User: Part of the surface of this target, a phage head closure protein from Massilia, sets oily side chains right beside arginines, lysines and acids. A binder has to cover the oil without leaving charges badly paired. I have a nanobody as a starting point and want to go through edits to it.
Target: MMDEKVTFQTPSAGKDSAGQVVGGWTSLDPVWADARFPTGAEVVRGGLTVATKRASFRVRARADVDTTMRLLHNGEAYDIQAVLPDSKDRRFMFVVCESAK
Starting nanobody: QVKLEESGGGLVQAGRSLRLSCAASEHTDSVDYMGWFRQAPGKERESVAVINWSGSWTSYADSVKGRFTISRDNAKKTLYLQMNSLKPEDTAVYYCAAIIFSDGFSISWGQGTQVTVSS

Backbone model:
Amino acid sequence: MMDEKVTFQTPSAGKDSAGQVVGGWTSLDPVWADARFPTGAEVVRGGLTVATKRASFRVRARADVDTTMRLLHNGEAYDIQAVLPDSKDRRFMFVVCESAK
Amino acid sequence: QVKLEESGGGLVQAGRSLRLSCAASEHTDSVDYMGWFRQAPGKERESVAVINWSGSWTSYADSVKGRFTISRDNAKKTLYLQMNSLKPEDTAVYYCAAIIFSDGFSISWGQGTQVTVSS
Repeated sequence: MMDEKVTFQTPSAGKDSAGQVVGGWTSLDPVWADARFPTGAEVVRGGLTVATKRASFRVRARADVDTTMRLLHNGEAYDIQAVLPDSKDRRFMFVVCESAK
Repeated sequence: QVKLEESGGGLVQAGRSLRLSCAASEHTDSVDYMGWFRQAPGKERESVAVINWSGSWTSYADSVKGRFTISRDNAKKTLYLQMNSLKPEDTAVYYCAAIIFSDGFSISWGQGTQVTVSS
């Protein structure tokens, strides 16, 4: 059910060579999403530390969201890791996110 | 749970090629997407390439388009990343991931394989 409000944000002046946002963030209009959070613990493998919160946000499909952007949900910022079609209903897409903290 | 193991990393000179492999230890029939991600020291992890279960849809980061090719071999349960024309900025730990949406949301990660591109 699409009952969560989210706001996509784009870097106002892009990112530098280290990946840091220059000039802050510009918000797009808020949209409704179906938010999903992983069930069960993630396993640390090969030195990868899994201390961050992950989420998937299913939204109506749109072309202006990419992995340079972030998503705000309930005051928490998420880095966008992937933008993937919903293969069962192409009117929608999944925005795969990881907490920015 | 899908268990993933990466291989094929190493030290290479700029302009050369590497092929990464990711072996799945179990059936991946429930997996909706598989992909390669990378993380350089001091940087955020970024998506490199993603492929759907059938191989009919792929997506690439702009920085690797035309140089990298993602593919899968269903008979071997293996995901590949062919990396051509390597640049020093491709230096990172490369991770394989399996993404499931059909039964809630989950991501499984491999241990990572180091790729180092020297000038």
How does it sit on the site?

Expert: Everything I can tell you, structures and outcomes alike, is computed by a model; no experiment has checked any of it. Numbering simply counts along each chain, so it won't match standard antibody numbering. In the model, the binder's CDR3 does much of the work: F101 covers the target's L84, F94 and V96, while F105 spreads over R36, P38, R54, A55, S56 and V96. From CDR1, Y33 packs against L84 and its side chain hydrogen-bonds to the backbone of P85. In CDR2, V50 meets L84, and W57 covers L84 and P85. The framework adds R45, which pairs with the target's E98 but also sits near R54, a like charge. This start is our first reference, and each mutant is compared with the best design so far.

User: Begin in CDR3, with I99M+F101S+S102I+G104N. Does this mutant improve, impair or maintain binding?

Expert: It likely impairs binding, by a wide margin. In the reference, F101 covers L84, F94 and V96, while I99, S102 and G104 make only slight contact with L84, K88 and R36. The model can't place the mutant reliably, so there are no new contacts to read. Serine is small and polar, a poor stand-in for phenylalanine on an oily patch, which may contribute, but four edits came together and none can be blamed alone. The reference stays.

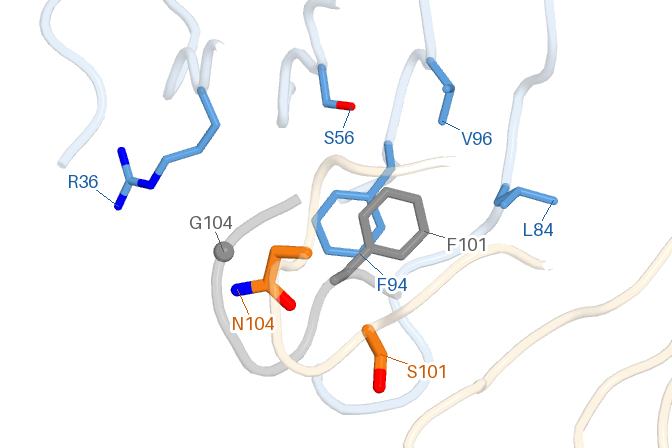
F101S and G104N near the target's R36, S56, L84, F94 and V96, with the old side chains gray, the new ones orange and the target's residues blue. Dashes in these pictures mark polar contacts in a single prediction; only those that persist from model to model count as bonds in the text.

User: True or false: Y33A+F101W+F105V+I107F, spanning CDR1 and CDR3, boosts the binder's affinity for the target.

Expert: False; affinity is predicted to go down, and steeply. Y33 gives up its packing on L84 and its hydrogen bond to P85, and F105 its broad cover from R36 to V96. I107 had only grazed R54. No trustworthy arrangement replaces these. Alanine and valine are both smaller than the aromatics they replace, so lost contact area is a fair guess, though the four edits can't be separated. We keep the reference.

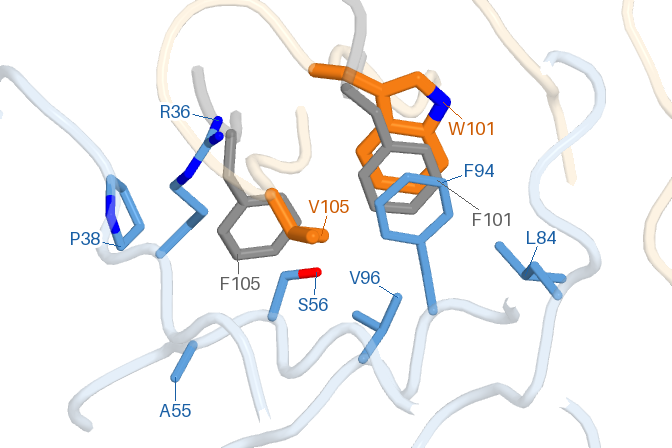
F101W and F105V, laid onto the earlier design's pose, near the target's R36, P38, A55, S56, L84, F94 and V96.

User: Now Y33W+F101H+I107Q. Is this mutant an improvement or a regression over the reference?

Expert: A regression, and a large one by prediction. The edits touch Y33, seated on L84 and P85; F101, on L84, F94 and V96; and I107, at the margin by R54. The mutant has no dependable modelled interface. Histidine and glutamine are more polar than the residues they replace, which may suit the oily part badly, but the result belongs to all three edits together. The reference is unchanged.

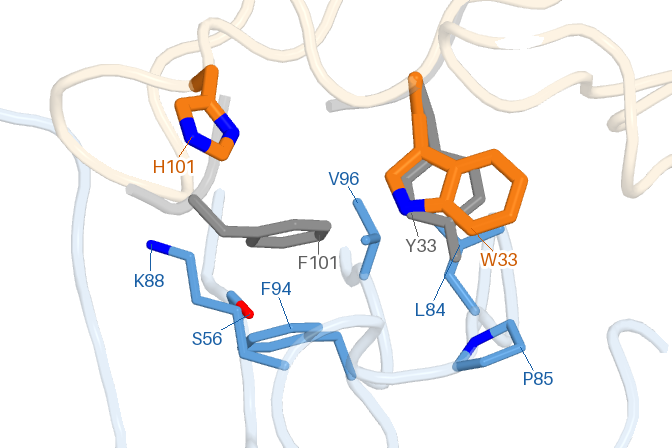
Y33W and F101H, laid onto the earlier design's pose, near the target's S56, L84, P85, K88, F94 and V96.

User: Then a single edit in CDR1, Y33L. Does it improve, impair or maintain binding?

Expert: It likely impairs binding, again severely. With nothing else changed, the predicted loss belongs to this edit. Y33 packs on L84 and its side chain hydrogen-bonds to the backbone of P85; with leucine, the model no longer settles on a reliable pose. Leucine is oily enough for L84, but it can't make that hydrogen bond, which is probably part of the cost. Y33 stays in the reference.

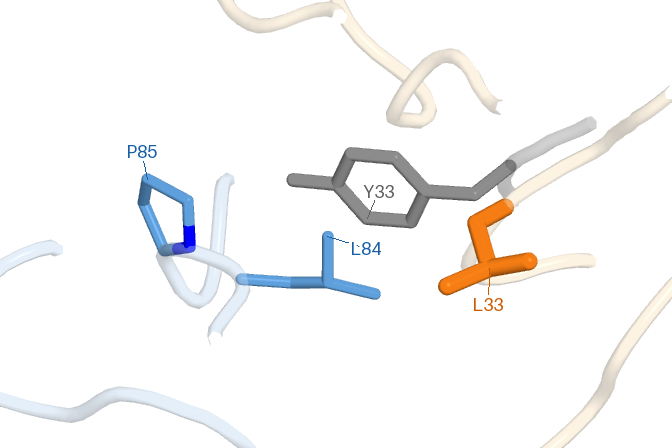
Y33L beside the target's L84 and P85.

User: True or false: Y33N+F101E+F105W boosts the binder's affinity for the target.

Expert: False; affinity is expected to drop sharply. The tyrosine on L84 and P85 goes, as does the phenylalanine on L84, F94 and V96, and F105 becomes a larger aromatic where it had covered R36 through V96. The model offers no firm placement. Putting glutamate's negative charge against oily residues is a likely problem, but the trio can't be untangled. The reference holds.

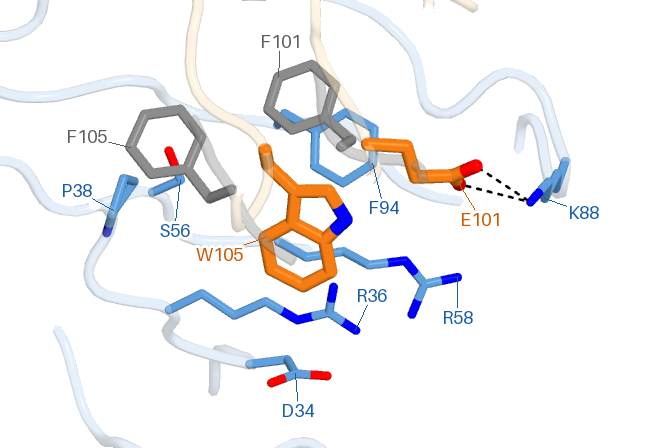
F101E and F105W near the target's D34, R36, P38, S56, R58, K88 and F94.

User: What about S54D in CDR2 with F101L and I107M in CDR3? Is S54D+F101L+I107M an improvement or a regression over the reference?

Expert: An improvement, by prediction. Position 54 has no steady target contact before or after. L101 now packs on F94 alone, a smaller footprint than F101 had, while M107 packs on R54 and V96, where I107 only grazed R54. Nearby, Y33 gains packing on P85 and I99 on L84. Perhaps a slimmer side chain at 101 lets its neighbors settle closer, but the three edits share the credit. All three carry forward into the new reference.

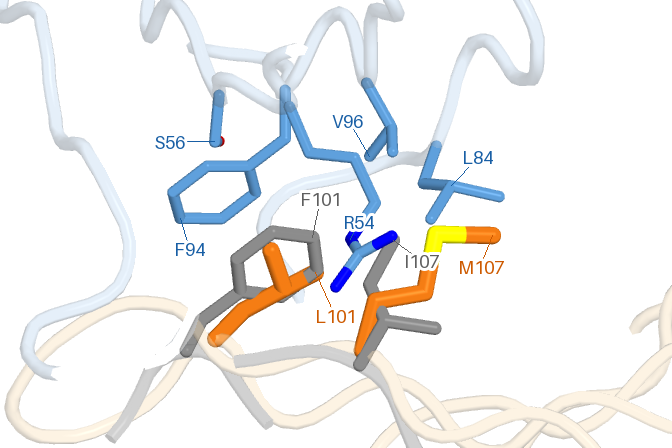
F101L and I107M near the target's R54, S56, L84, F94 and V96.

User: From that reference, take Y33P+W57F+L101R+S102D. Does it improve, impair or maintain binding?

Expert: It likely impairs binding, by a lot. Here the model does show a pose, but a different one. R101 forms a salt bridge with D86, hydrogen-bonds to S87 and packs on F94 and K88, whose like charge sits close by. P33 has only weak contacts and lacks tyrosine's hydrogen bond to P85. F57 packs on P85 and R90 instead of L84 and P85, and D102 touches nothing steadily. The new salt bridge apparently doesn't repay what the shift costs, though no single edit can be singled out. The reference remains.

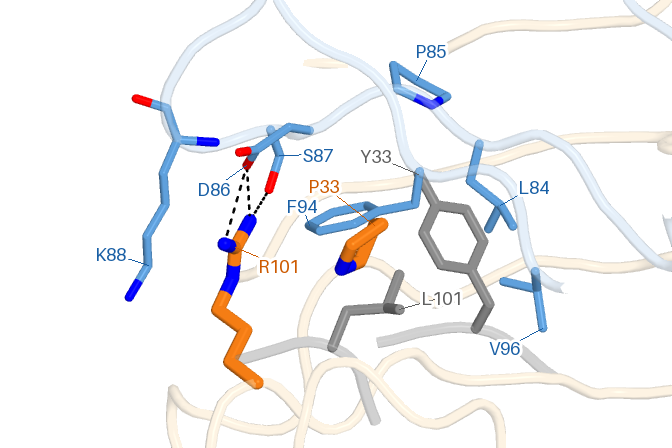
Y33P and L101R near the target's L84, P85, D86, S87, K88, F94 and V96.

User: One edit late in CDR3: M107L. True or false: it boosts the binder's affinity for the target.

Expert: True, affinity is predicted to go up. M107 packs on R54 and V96. L107 packs on R54 and E98, and its backbone hydrogen-bonds to R54. Around it, W109 now packs on and hydrogen-bonds to E98, and E44 pairs with K15 rather than sitting near D79, although K43 loses a hydrogen bond to the backbone of S17. Leucine is less flexible than methionine, which may help this stretch hold still. M107L joins the reference.

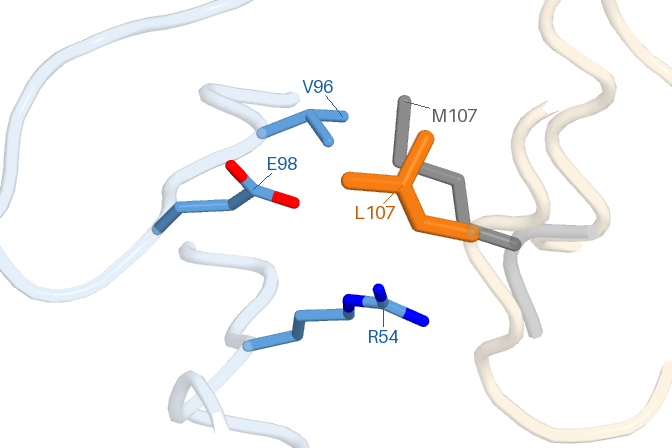
M107L near the target's R54, V96 and E98.

User: Same position, now L107Y. Is this mutant an improvement or a regression over the reference?

Expert: A regression, by prediction, though not a collapse. Y107 keeps the backbone hydrogen bond to R54 and adds packing on Q81 and V96 plus a hydrogen bond to Q81. In exchange, it leaves E98, and W109 loses its hydrogen bond there. K43 regains its bond to S17, while E44 again sits near D79, a like charge. The bulkier tyrosine may disturb the E98 corner, but the contacts are mixed and don't settle the matter. L107 stays.

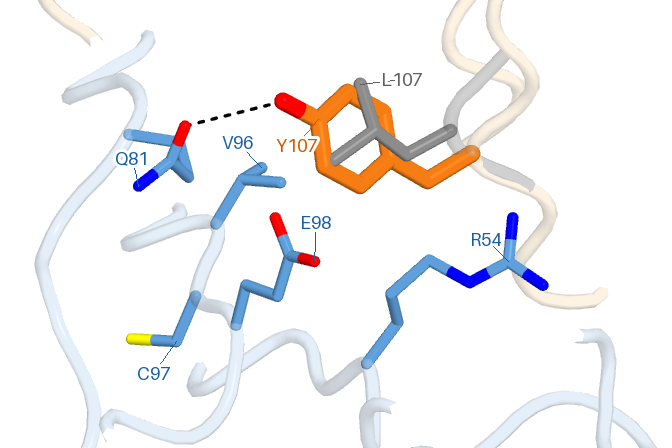
L107Y near the target's R54, Q81, V96, C97 and E98.

User: Now Y33W+F105L+L107I. Does it improve, impair or maintain binding?

Expert: It likely impairs binding, and heavily. At stake are Y33 on L84 and P85, F105 on a broad strip that now also includes F37, and L107 on R54 and E98. The model finds no reliable arrangement for the mutant. Leucine lacks the flat aromatic face F105 offers that strip, a plausible factor, but this test doesn't isolate it. The reference is kept.

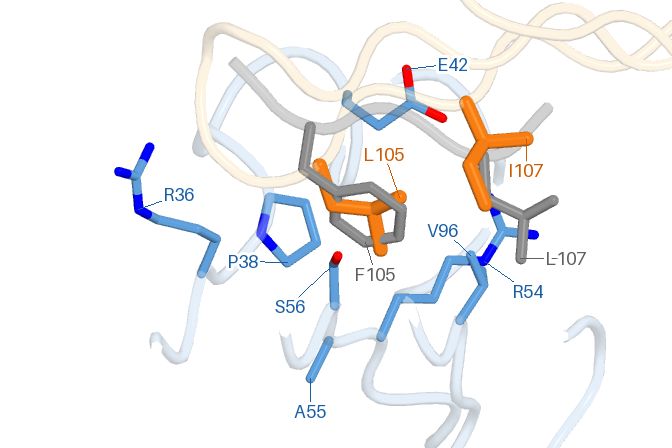
F105L and L107I near the target's R36, P38, E42, R54, A55, S56 and V96.

User: Back to CDR2 for V50S alone. True or false: it boosts the binder's affinity for the target.

Expert: False; affinity is predicted to go down, to a moderate degree. V50 touches L84 only lightly in this reference, and S50 loses even that. K43 gains a hydrogen bond to the backbone of S17, but E44 returns to D79's like charge. Serine is more polar than valine and gives L84 less oily surface, though so light a contact may not explain the whole drop. V50 stays.

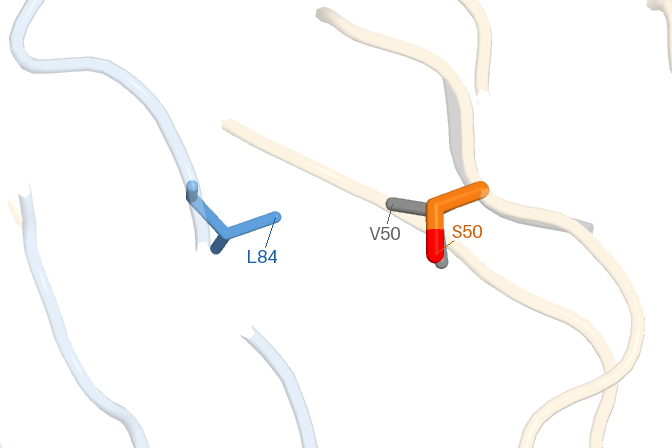
V50S beside the target's L84.

User: Four CDR3 edits next: I99V+L101V+G104R+F105Y. Is this mutant an improvement or a regression over the reference?

Expert: A regression, and a large one in the model. I99 packs on L84 and V96, L101 on F94, and F105 on the strip from R36 to V96, with G104 just brushing R36. No dependable pose survives. Arginine at 104 brings a second positive charge near R36, which could repel, but the other three edits may matter as much. Nothing carries forward.

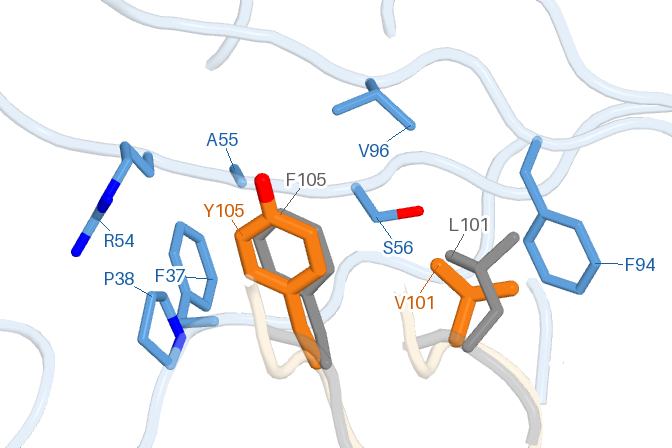
L101V and F105Y near the target's F37, P38, R54, A55, S56, F94 and V96.

User: And L101T+S102N+G104L+L107V: does it improve, impair or maintain binding?

Expert: It likely impairs binding, strongly. The reference has L101 on F94 and L107 on R54 and E98, with S102 and G104 at the fringe by K88 and R36. The mutant's modelled placement can't be trusted. Threonine is smaller and more polar than leucine, a weaker match for F94, yet the blame can't be divided among four edits. The reference stands.

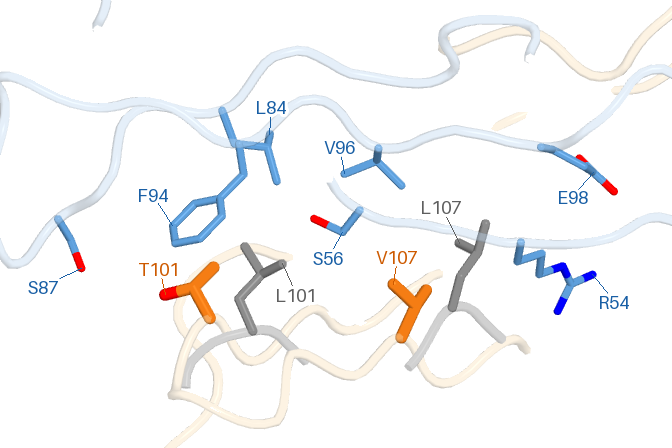
L101T and L107V near the target's R54, S56, L84, S87, F94, V96 and E98.

User: True or false: Y33L+L101W+F105V boosts the binder's affinity for the target.

Expert: False; affinity is predicted to fall far. Y33L was already costly alone in the starting design, where it removed the side chain that bonds to P85. Here L101 also leaves F94 for a bulkier ring, and F105 shrinks to valine over its wide strip. No firm interface emerges. The earlier single edit makes Y33L a likely contributor, without clearing the other two. The reference is unchanged.

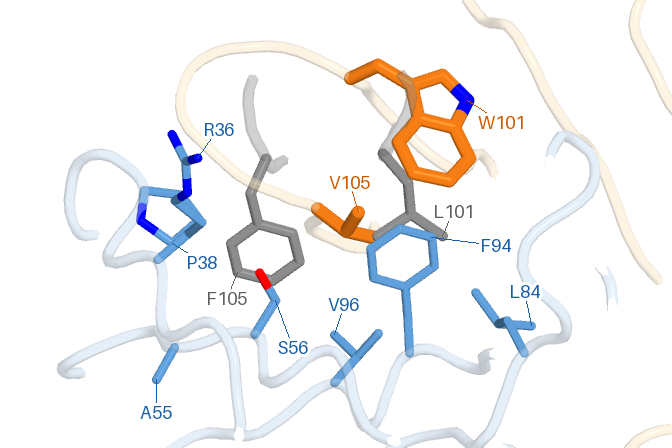
L101W and F105V near the target's R36, P38, A55, S56, L84, F94 and V96.

User: L101K by itself, then. Is it an improvement or a regression over the reference?

Expert: A regression, and a large one by prediction, this time from one edit. K101 still packs on F94, G104's backbone gains a hydrogen bond to S56, and F105 reaches L84 and F94. But F105 leaves R36, Y33 loses its packing on P85, and R45 loses its salt bridge with E98. Lysine's positive charge is probably a poor fit beside oily F94, and the surrounding contacts rearrange. L101 stays.

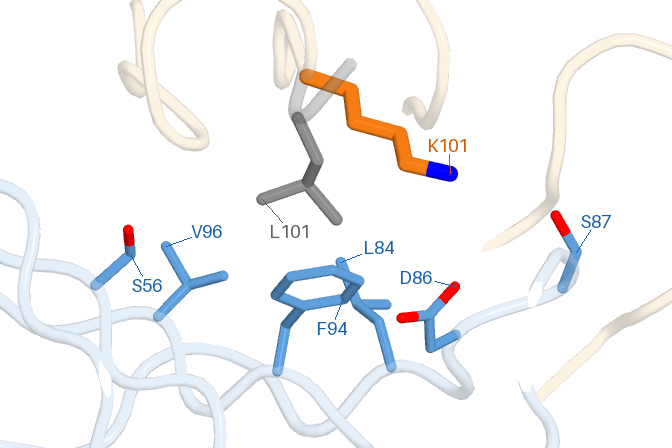
L101K near the target's S56, L84, D86, S87, F94 and V96.

User: Now F105L alone. Does it improve, impair or maintain binding?

Expert: It likely impairs binding, severely. F105 packs on R36, F37, P38, R54, A55, S56 and V96, the widest reach of any binder residue here. With leucine, the model has no reliable pose. Leucine is oily too, so oiliness alone seems insufficient; the aromatic ring's breadth is the likelier asset. F105 is retained.

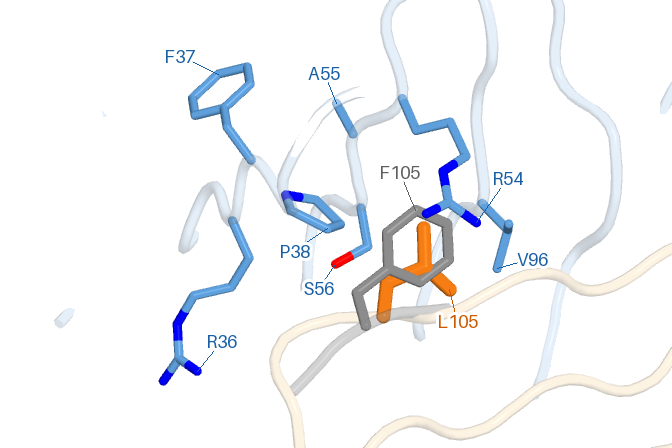
F105L near the target's R36, F37, P38, R54, A55, S56 and V96.

User: True or false: Y33F+I99T+F105I+L107Y boosts the binder's affinity for the target.

Expert: False; affinity is predicted to drop steeply. Y33F removes the hydroxyl, and with it the side chain's means of bonding to P85. I99 leaves L84 and V96, F105 gives up its ring, and L107Y had already scored as a setback alone. The modelled pose is unreliable. Losing the ring at 105 fits the F105L result, but the shares remain unknown. The reference stays.

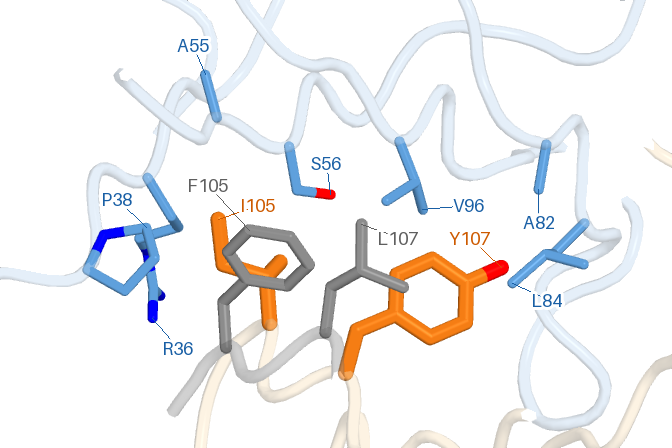
F105I and L107Y near the target's R36, P38, A55, S56, A82, L84 and V96.

User: Next, T28L in CDR1, N52F and W53K in CDR2, and I99F in CDR3. Is T28L+N52F+W53K+I99F an improvement or a regression over the reference?

Expert: An improvement, by prediction. F99 keeps I99's packing on L84 and V96 and extends it to A82. F52 packs on S87, where N52 touched nothing steadily, and L101 gains packing on L84. Positions 28 and 53 have no steady contact before or after. The larger aromatic at 99 probably covers more of the oily patch, but the four edits share the gain. All four carry forward.

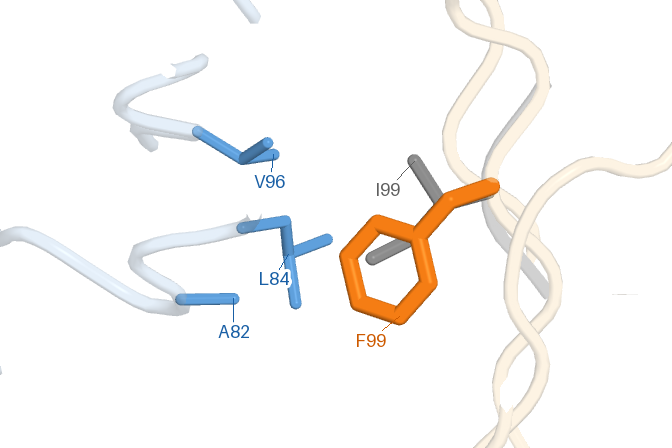
I99F near the target's A82, L84 and V96.

User: Where does that leave the design?

Expert: This last mutant is the best overall, predicted to be far better than the start. It carries T28L, N52F, W53K, S54D, I99F, F101L and I107L.
Final design: QVKLEESGGGLVQAGRSLRLSCAASEHLDSVDYMGWFRQAPGKERESVAVIFKDGSWTSYADSVKGRFTISRDNAKKTLYLQMNSLKPEDTAVYYCAAFILSDGFSLSWGQGTQVTVSS

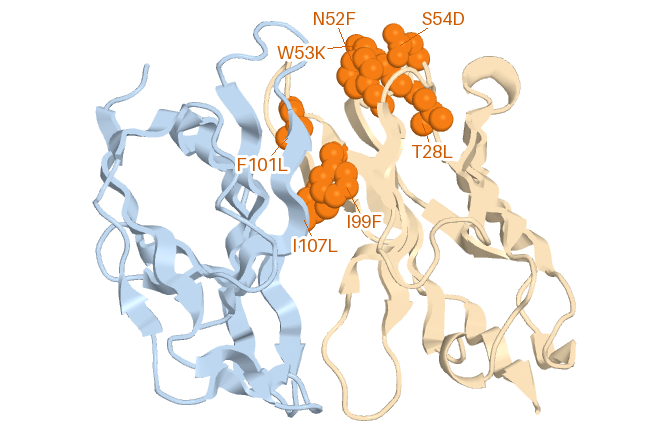
The whole final complex, with the target pale blue, the binder pale orange and the side chains that differ from the start shown as orange spheres.

User: So what does this target want from a binder?

Expert: The predictions favor an oily, well-shaped CDR3 held in place by a few polar anchors. At 105, keep phenylalanine for the strip from R36 to V96: leucine alone is predicted to be very costly, and every other replacement failed too, though only in company. At 33, keep tyrosine, which offers both packing on L84 and P85 and a hydrogen bond to P85's backbone; leucine alone fails there.

At 101, a medium, oily leucine suits F94 and L84. It arrived with other edits, so its own share is unproven, but lysine alone is clearly disfavored. At 107, leucine beats both methionine and tyrosine in single swaps, sitting by R54 and E98. At 99, phenylalanine over A82, L84 and V96 looks promising, as does phenylalanine at 52 against S87, but both came in one group. Valine at 50 is preferred to serine.

Keep W57 on L84 and P85, and R45 and W109 at E98; R45 and W109 were never varied, and W57 only within a group, so their worth is inferred from contacts. Above all, avoid placing charge against the oily patch at 101, trimming the ring at 105, or giving up the tyrosine at 33. A new salt bridge or hydrogen bond is no sure gain if the surrounding packing shifts to make it.